# A nanobody against the helical face of Calag_0242

A tryptophan sits at the heart of a largely helical site on Calag_0242, an archaeal UPF0147 protein. Its broad indole ring offers a binder a flat, mostly nonpolar surface, while other parts of the site offer acidic and amide side chains. Our binder is a nanobody (VHH) of 119 residues.

Target sequence: MSVQASTEEKLKMAINILTGIINDTAVPRNIRRAAANALTYLRDTKLSAGVKAANAISSLDEISQDPNMPFHARTRIWQVLSMLETIKD

Starting nanobody: QLQLVETGGGLVKPGGSLRLSCVVSGFTLIIYFSAWVRQAPGKELEWVSSIRESTGKPYYEDSVKGRFTISTDNAKNTLYLQMSSLKPEDTAVYYCARIVSGPGIEPYWGQGTQVTVSS

Co-folded model of the target and the binder:
Amino acid sequence: MSVQASTEEKLKMAINILTGIINDTAVPRNIRRAAANALTYLRDTKLSAGVKAANAISSLDEISQDPNMPFHARTRIWQVLSMLETIKD
Amino acid sequence: QLQLVETGGGLVKPGGSLRLSCVVSGFTLIIYFSAWVRQAPGKELEWVSSIRESTGKPYYEDSVKGRFTISTDNAKNTLYLQMSSLKPEDTAVYYCARIVSGPGIEPYWGQGTQVTVSS
């Protein structure tokens, strides 16, 4: 049985991955914009961890259907969505 | 000890059907996100379909919409891809990828199964 990362560790990992997407010029602008919007929610000190995660998921879900997302960005978005889904209040 | 095993590939004529399976074995797992990816000869990897396990929401690449159906059987930790109306351009090695519980919540890949669509 493996030990799950804490909520704070998951948030930090999600922020790091999204920051990488935002800075990757090979990723289309609409995808980088959605990543930036998600990041805004994750950094909002007025939100609980569960609300941060839910809002960030909502921001990313729209682009998860984008057929033009480069493969490397897609796998990272999958990883972020998976992390955020484990975060509950 | 975690293994992803793909089955169900083969040779099929245009218009035919195949069902691919991907089974996760090992310890008790929570599976968050699952996907099928393919690589045709001489081409880069191409995302085909994915499913968010918590909601069951499927996603499809445009060229397979209406022809392929992704699904899961959580009781058996199995991911499926039902392929119908197969075309020669669907010829590829198909890989499953699954995001599972663990310290890093990282993707795991299977070895691939060959799908060949030809007359």

Every structure here, and every gain, loss or lack of change, is computed rather than measured. Numbering runs sequentially along each chain and follows no antibody scheme.

In the starting model, the tryptophan, target W78, is surrounded by binder F33, A35, W47, S50 and I99. Nanobody framework residues V37, L45 and W109 cover target F71. CDR2 supplies most of the polar contacts: R52 forms salt bridges with target D61 and E85, K57 and Y59 also engage D61, and S54 hydrogen-bonds to E85. Each design is made from, and compared with, the best one so far, which we call the baseline.

## The loops around the central tryptophan

The first design carries I105P in CDR3, and the mutation is predicted to be tolerated. Binder I105 rests against target M83 and makes a backbone hydrogen bond to target Q79. Proline keeps a backbone bond to Q79 and leans on that residue instead of M83, apparently an even trade. A tie leaves the baseline as it is.

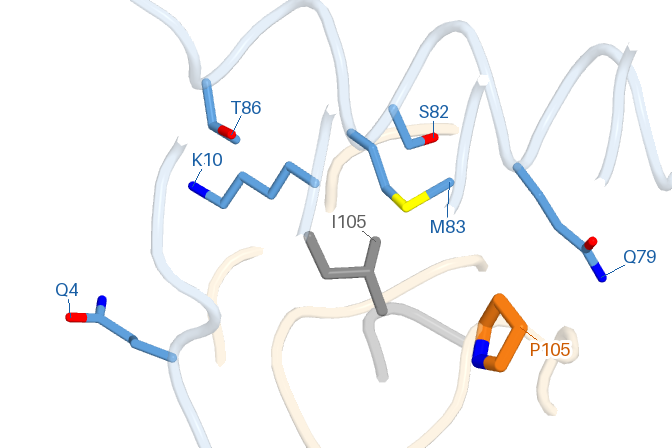
Binder mutation I105P near target Q79 and M83, with the old side chain in gray, the new one in orange and target residues in blue. In every panel, a dashed line is a polar contact in that particular model; the description keeps to bonds found in a majority of the models.

Combining F33Y, R52H and G102N gives a poorer predicted binder. In the baseline, binder F33 lies against target W78 and L81, R52 pairs with target D61 and E85, and G102 only grazes target S2. The mutant cannot be placed reliably, so its contacts are unknown. A hydroxyl added to a nonpolar patch could be costly, as could a shorter, mostly neutral histidine facing the acids, but we cannot separate the effects.

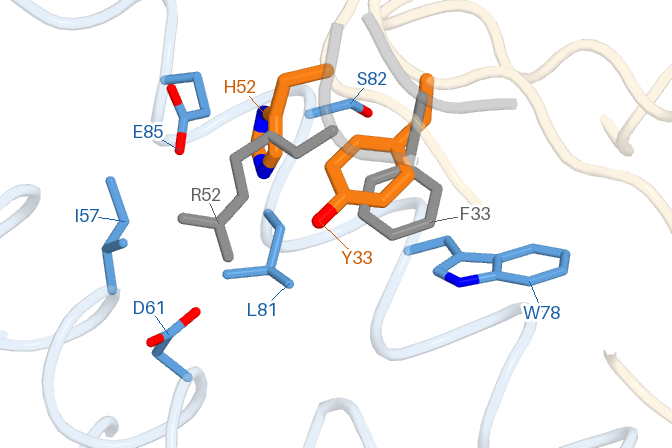
Binder mutations F33Y and R52H with target D61, W78, L81 and E85.

## CDR2 and the surface it faces

With Y59F, predicted affinity is about the same. Binder Y59 hydrogen-bonds to target D61 and lies along target S64 and Q65. Phenylalanine, lacking the hydroxyl, keeps only the Q65 contact. Binder K57 also loses its salt bridge to D61, while I105 gains contact with target S82. These particular bonds to D61 seem to be worth little, perhaps because water can replace them.

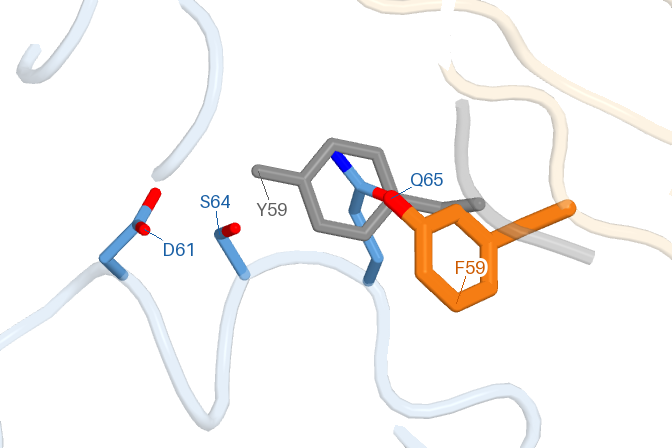
Binder mutation Y59F beside target D61, S64 and Q65.

S50T is predicted to be tolerated. Serine and threonine at this binder position both touch target W78, so there appears to be room for an extra methyl group but no reward for it.

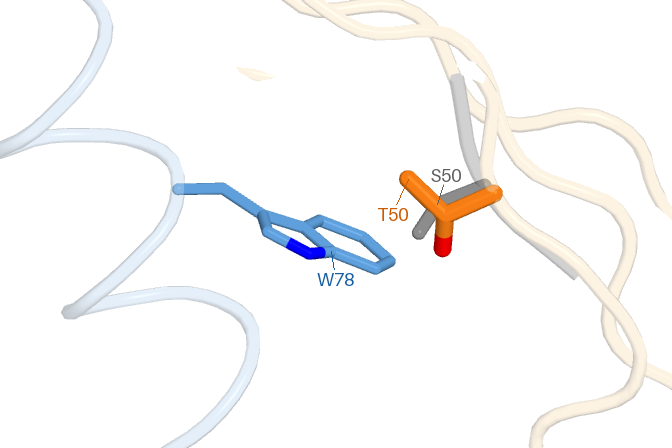
Binder mutation S50T beside target W78.

R52K leaves predicted binding essentially unchanged. Arginine's broad guanidinium group reaches both target D61 and E85, whereas lysine pairs with D61 alone. The nanobody shifts, breaking the bonds from its S54 to E85 and its K57 to D61. Binder Y32 trades target T86 for L81 and E85, and binder W47 meets target P67. The new packing may offset the lost polar contacts. The starting design remains the baseline.

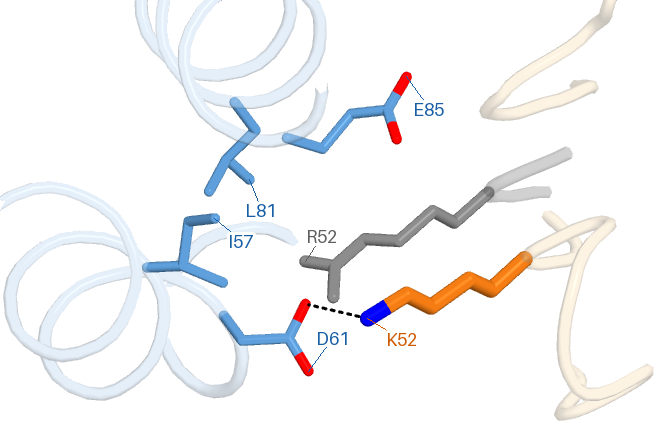
Binder mutation R52K with target I57, D61, L81 and E85.

## CDR3 and the edges of the site

The next design combines P58T, G102P and G104V, and its predicted affinity matches the baseline. Binder position 58 has no lasting contact before or after. Proline at 102 settles against target K10, M83 and T86, where glycine only skimmed target S2, while valine at 104 loses glycine's faint contacts with target M13, Q79 and M83. Added contact at one position need not improve the whole design.

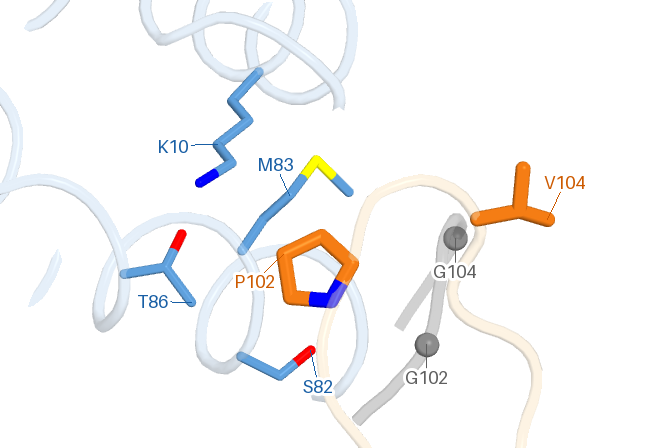
Binder mutations G102P and G104V near target K10, S82, M83 and T86, with the old binder overlaid on the new pose.

G102I alone is predicted to be neutral. The isoleucine merely brushes target V3, much as glycine brushed S2. Its binder neighbor P103 gains contact with target A5, M13 and M83, but I105 lets go of M83. The loop seems to redistribute its packing without net benefit.

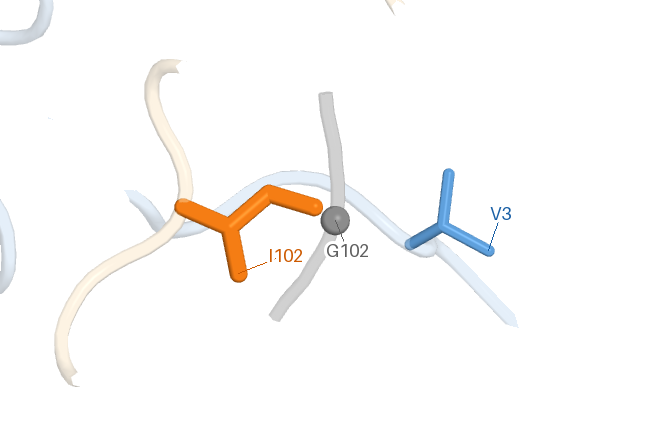
Binder mutation G102I near target V3, with the old binder overlaid on the new pose.

Together, Y32M, Y59T and G102Y are predicted to be tolerated. Binder Y32 spans target S82 and T86, and methionine retains only S82. Threonine at 59 keeps only target Q65, and tyrosine at 102 hardly reaches target V3. As with Y59F, binder K57 loses its salt bridge and I105 picks up target S82. Position 59 thus appears not to require a ring. None of these mutations is carried forward.

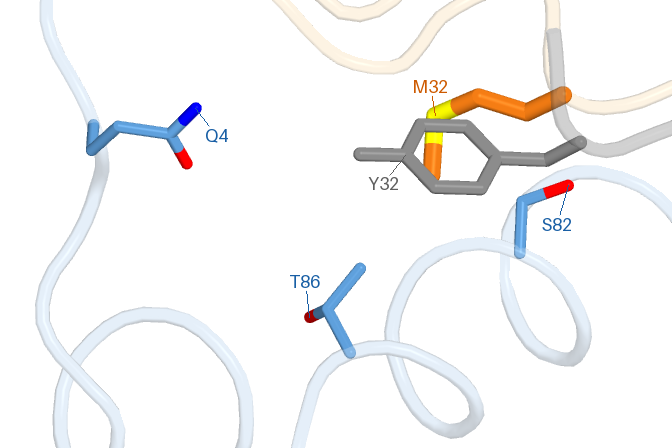
Binder mutation Y32M with target Q4, S82 and T86.

## CDR1 and CDR2 along the tryptophan's helix

A design with Y32A, R52H and K57G is predicted to weaken binding greatly. It removes the binder ring that covers target S82 and T86, along with the positive side chains that pair with target D61 and E85. No dependable model of the complex emerges. Losing both charges opposite an acidic patch is a plausible cause, but the lost ring may matter too. R52H has now appeared in two poorer designs, though never alone.

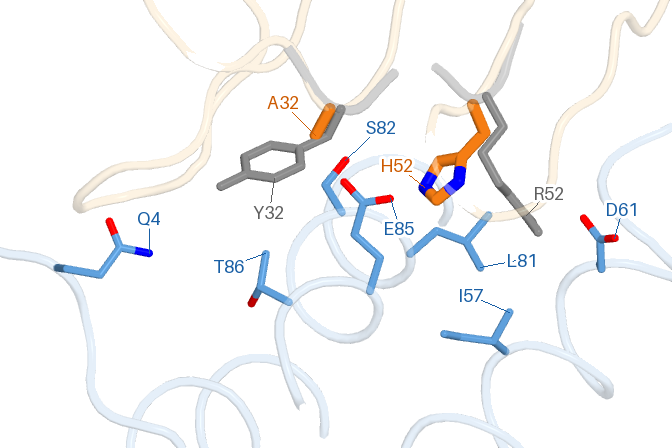
Binder mutations R52H and Y32A with target D61, S82, E85 and T86.

F33A is predicted to be damaging. The binder's phenyl ring normally fits against target W78 and L81, and with only a methyl group in its place the nanobody's position becomes uncertain. Because this mutation stands alone, we can assign the loss to position 33. The likely reason is that alanine is too small to shield this hydrophobic surface from water.

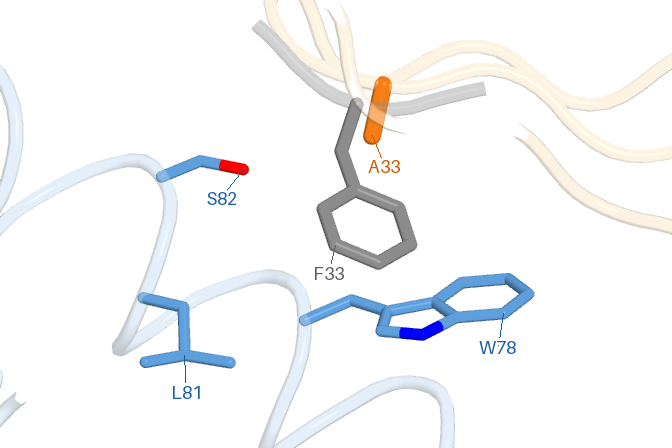
Binder mutation F33A with target W78, L81 and S82.

S54I is predicted to strengthen binding. Binder S54 hydrogen-bonds to target E85, whereas isoleucine gives up that bond and makes only glancing contact with the glutamate. These contacts do not explain the gain. One possibility is that an exposed hydrogen bond earns little, since both partners could bond to water instead, while a larger nonpolar side chain covers more surface. The S54I design becomes the baseline.

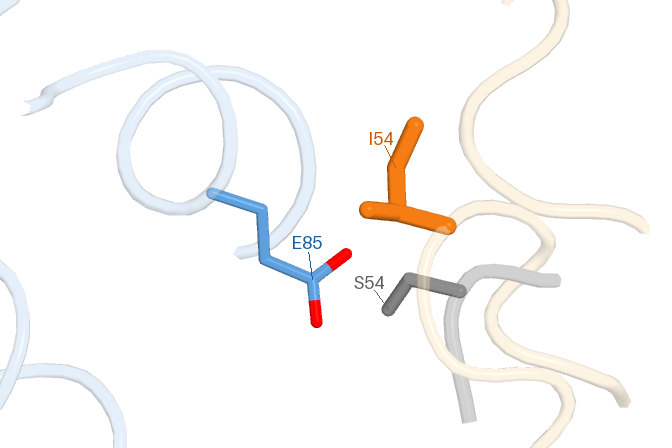
Binder mutation S54I beside target E85.

Adding L29F makes no appreciable difference to predicted affinity. Binder L29 only grazes target S2, and phenylalanine finds no stable contact. The position is probably too peripheral for the ring to help, and leucine stays.

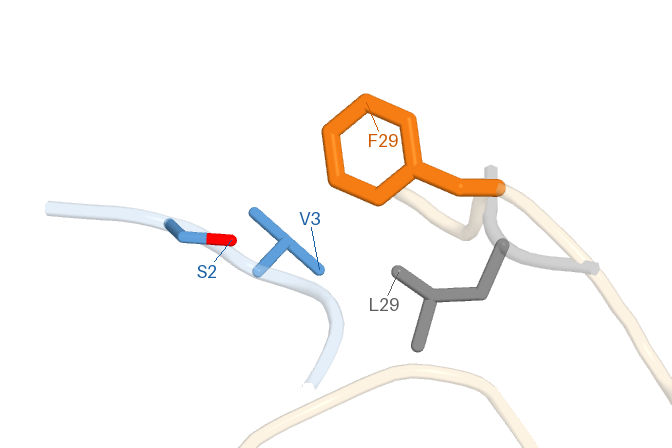
Binder mutation L29F near target S2 and V3.

## The loops facing target Q79 to T86

The CDR3 combination G102I, P103F and I105P yields a better predicted binder. In this baseline, binder G102 has no persistent contact and P103 only skims target V3, A5 and M13. Now I102 lies against target K10 and M83, and F103 against A5. Proline at 105 gives up isoleucine's M83 contact and backbone bond to target Q79, and sits loosely by target R76 and Q79. Farther away, binder T55 gains a hydrogen bond to target E85, Y59 a contact with target S64, and Y60 a backbone hydrogen bond to target Q65.

Larger hydrophobic residues plausibly suit a patch made of methionine, alanine and the aliphatic stem of a lysine. G102I and I105P are each neutral in the starting design, but P103F is never tested alone, so the gain could come from it or from the combination. All three join I54 in the baseline.

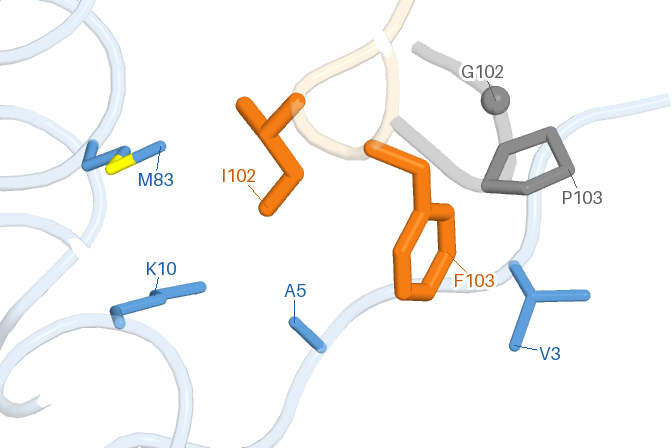
Binder mutations G102I and P103F near target V3, A5, K10 and M83, with the old binder overlaid on the new pose.

With Y32R, F33M and P105L, predicted affinity is far lower. Arginine at binder position 32 keeps target S82 but loses T86. Methionine at 33 touches target W78 and L81, where this baseline's phenylalanine touches just W78, and leucine at 105 makes a backbone bond to target Q79. Binder S50 also gains contact with W78. However, target E85 loses its packing with binder R52 and a hydrogen bond to T55, and binder I102 leaves target M83.

These losses may contribute, and a flexible methionine may be a poor substitute for a flat ring against tryptophan. We cannot single out one mutation, and the baseline stands.

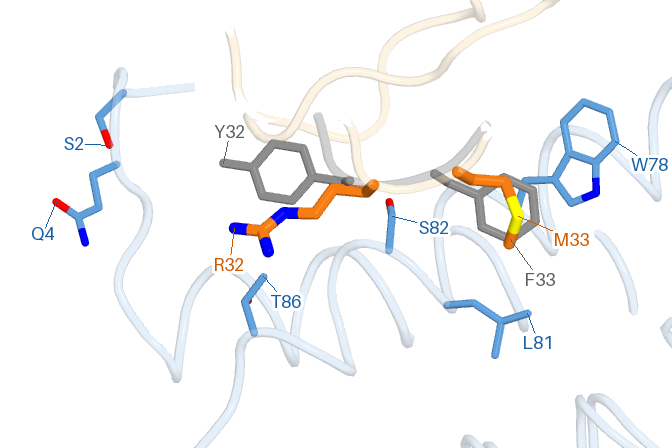
Binder mutations Y32R and F33M with target W78, L81, S82 and T86.

The set Y32L, I54S and P105I is predicted to impair binding. Leucine preserves binder Y32's contacts with target S82 and T86, and isoleucine at 105 replaces proline's light touch with packing against target Q79 and M83. Binder I54, which in this baseline rests on target E85, reverts to a serine that hydrogen-bonds to it, while binder T55 loses a hydrogen bond to the same glutamate. The result agrees with the earlier preference for isoleucine at 54, although the other mutations may share responsibility. None is kept.

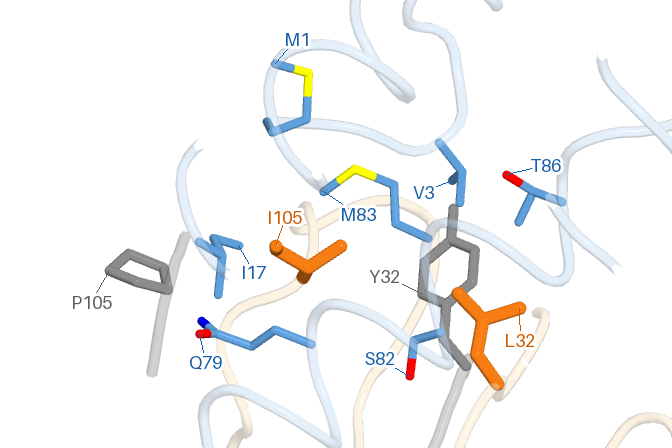
Binder mutations Y32L and P105I with target Q79, S82, M83 and T86.

## Small polar residues in CDR2 and CDR3

T55S is predicted to be advantageous. Both threonine and serine at this binder position hydrogen-bond to target E85 through backbone and side chain, but serine lacks threonine's additional packing there. The model also loses the salt bridge from binder K57 to target D61 and the contact of binder W109 with target F71. The contacts therefore offer no explanation, though removing the methyl group might allow a less strained bonding geometry. S55 enters the baseline.

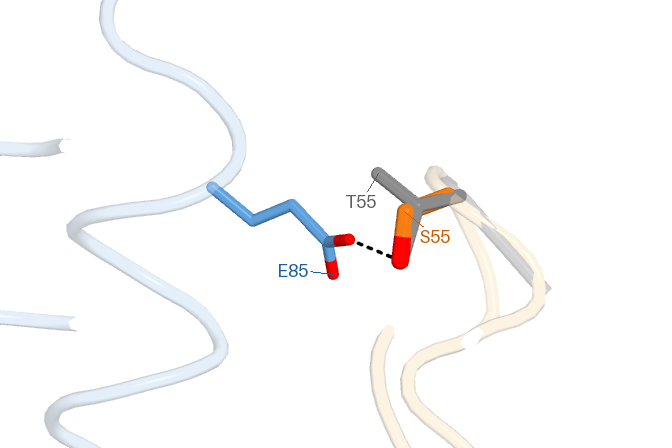
Binder mutation T55S beside target E85.

S101D is predicted to improve binding. Neither serine nor aspartate at this binder position makes sustained contact with the target. Nearby, binder I102 gains a backbone hydrogen bond to target Q79, while binder I99 loses its contact with that residue. The effect is presumably indirect, perhaps through the shape of CDR3, and D101 is retained.

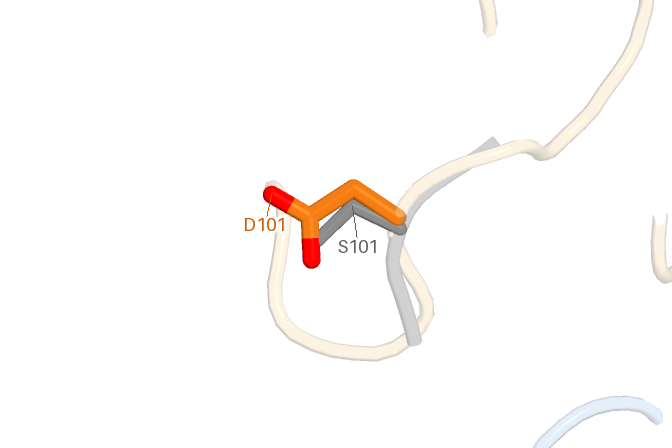
Binder mutation S101D, with no target residue close enough to be drawn.

## The interface as a whole

The best design carries S54I, T55S, S101D, G102I, P103F and I105P. It is a far better predicted binder than the starting nanobody, and its interface is modelled with confidence.

Final nanobody: QLQLVETGGGLVKPGGSLRLSCVVSGFTLIIYFSAWVRQAPGKELEWVSSIREISGKPYYEDSVKGRFTISTDNAKNTLYLQMSSLKPEDTAVYYCARIVDIFGPEPYWGQGTQVTVSS

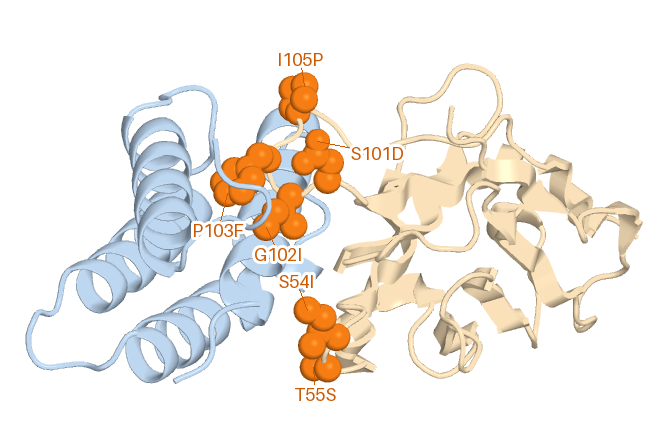
The whole final complex, with the target in pale blue, the binder in pale orange and side chains that differ from the start as orange spheres.

The predictions favor a hydrophobic center. Binder F33, A35, I99 and P107 surround target W78, while framework V37, L45, W47 and W109 cover target F71. Of these binder positions only 33 is varied, and every design that replaces its phenylalanine fares worse, although only alanine is tested alone.

Around target E85, the favored binder residues are a nonpolar isoleucine at 54 and a small, hydrogen-bonding serine at 55, with either arginine or lysine at 52. In CDR3, the models favor I102 and F103, introduced together with P105, over the patch formed by target A5, K10, M13 and M83. Backbone hydrogen bonds tie this loop to target R76 and Q79, and aspartate is preferred to serine at binder position 101. Binder positions 29, 50 and 59 accept the substitutions tried without predicted benefit.

The predictions argue against shrinking binder F33, against returning I54 to serine merely to recover a hydrogen bond, and, less certainly because the mutations come in groups, against stripping away the positive charges that face target D61 and E85.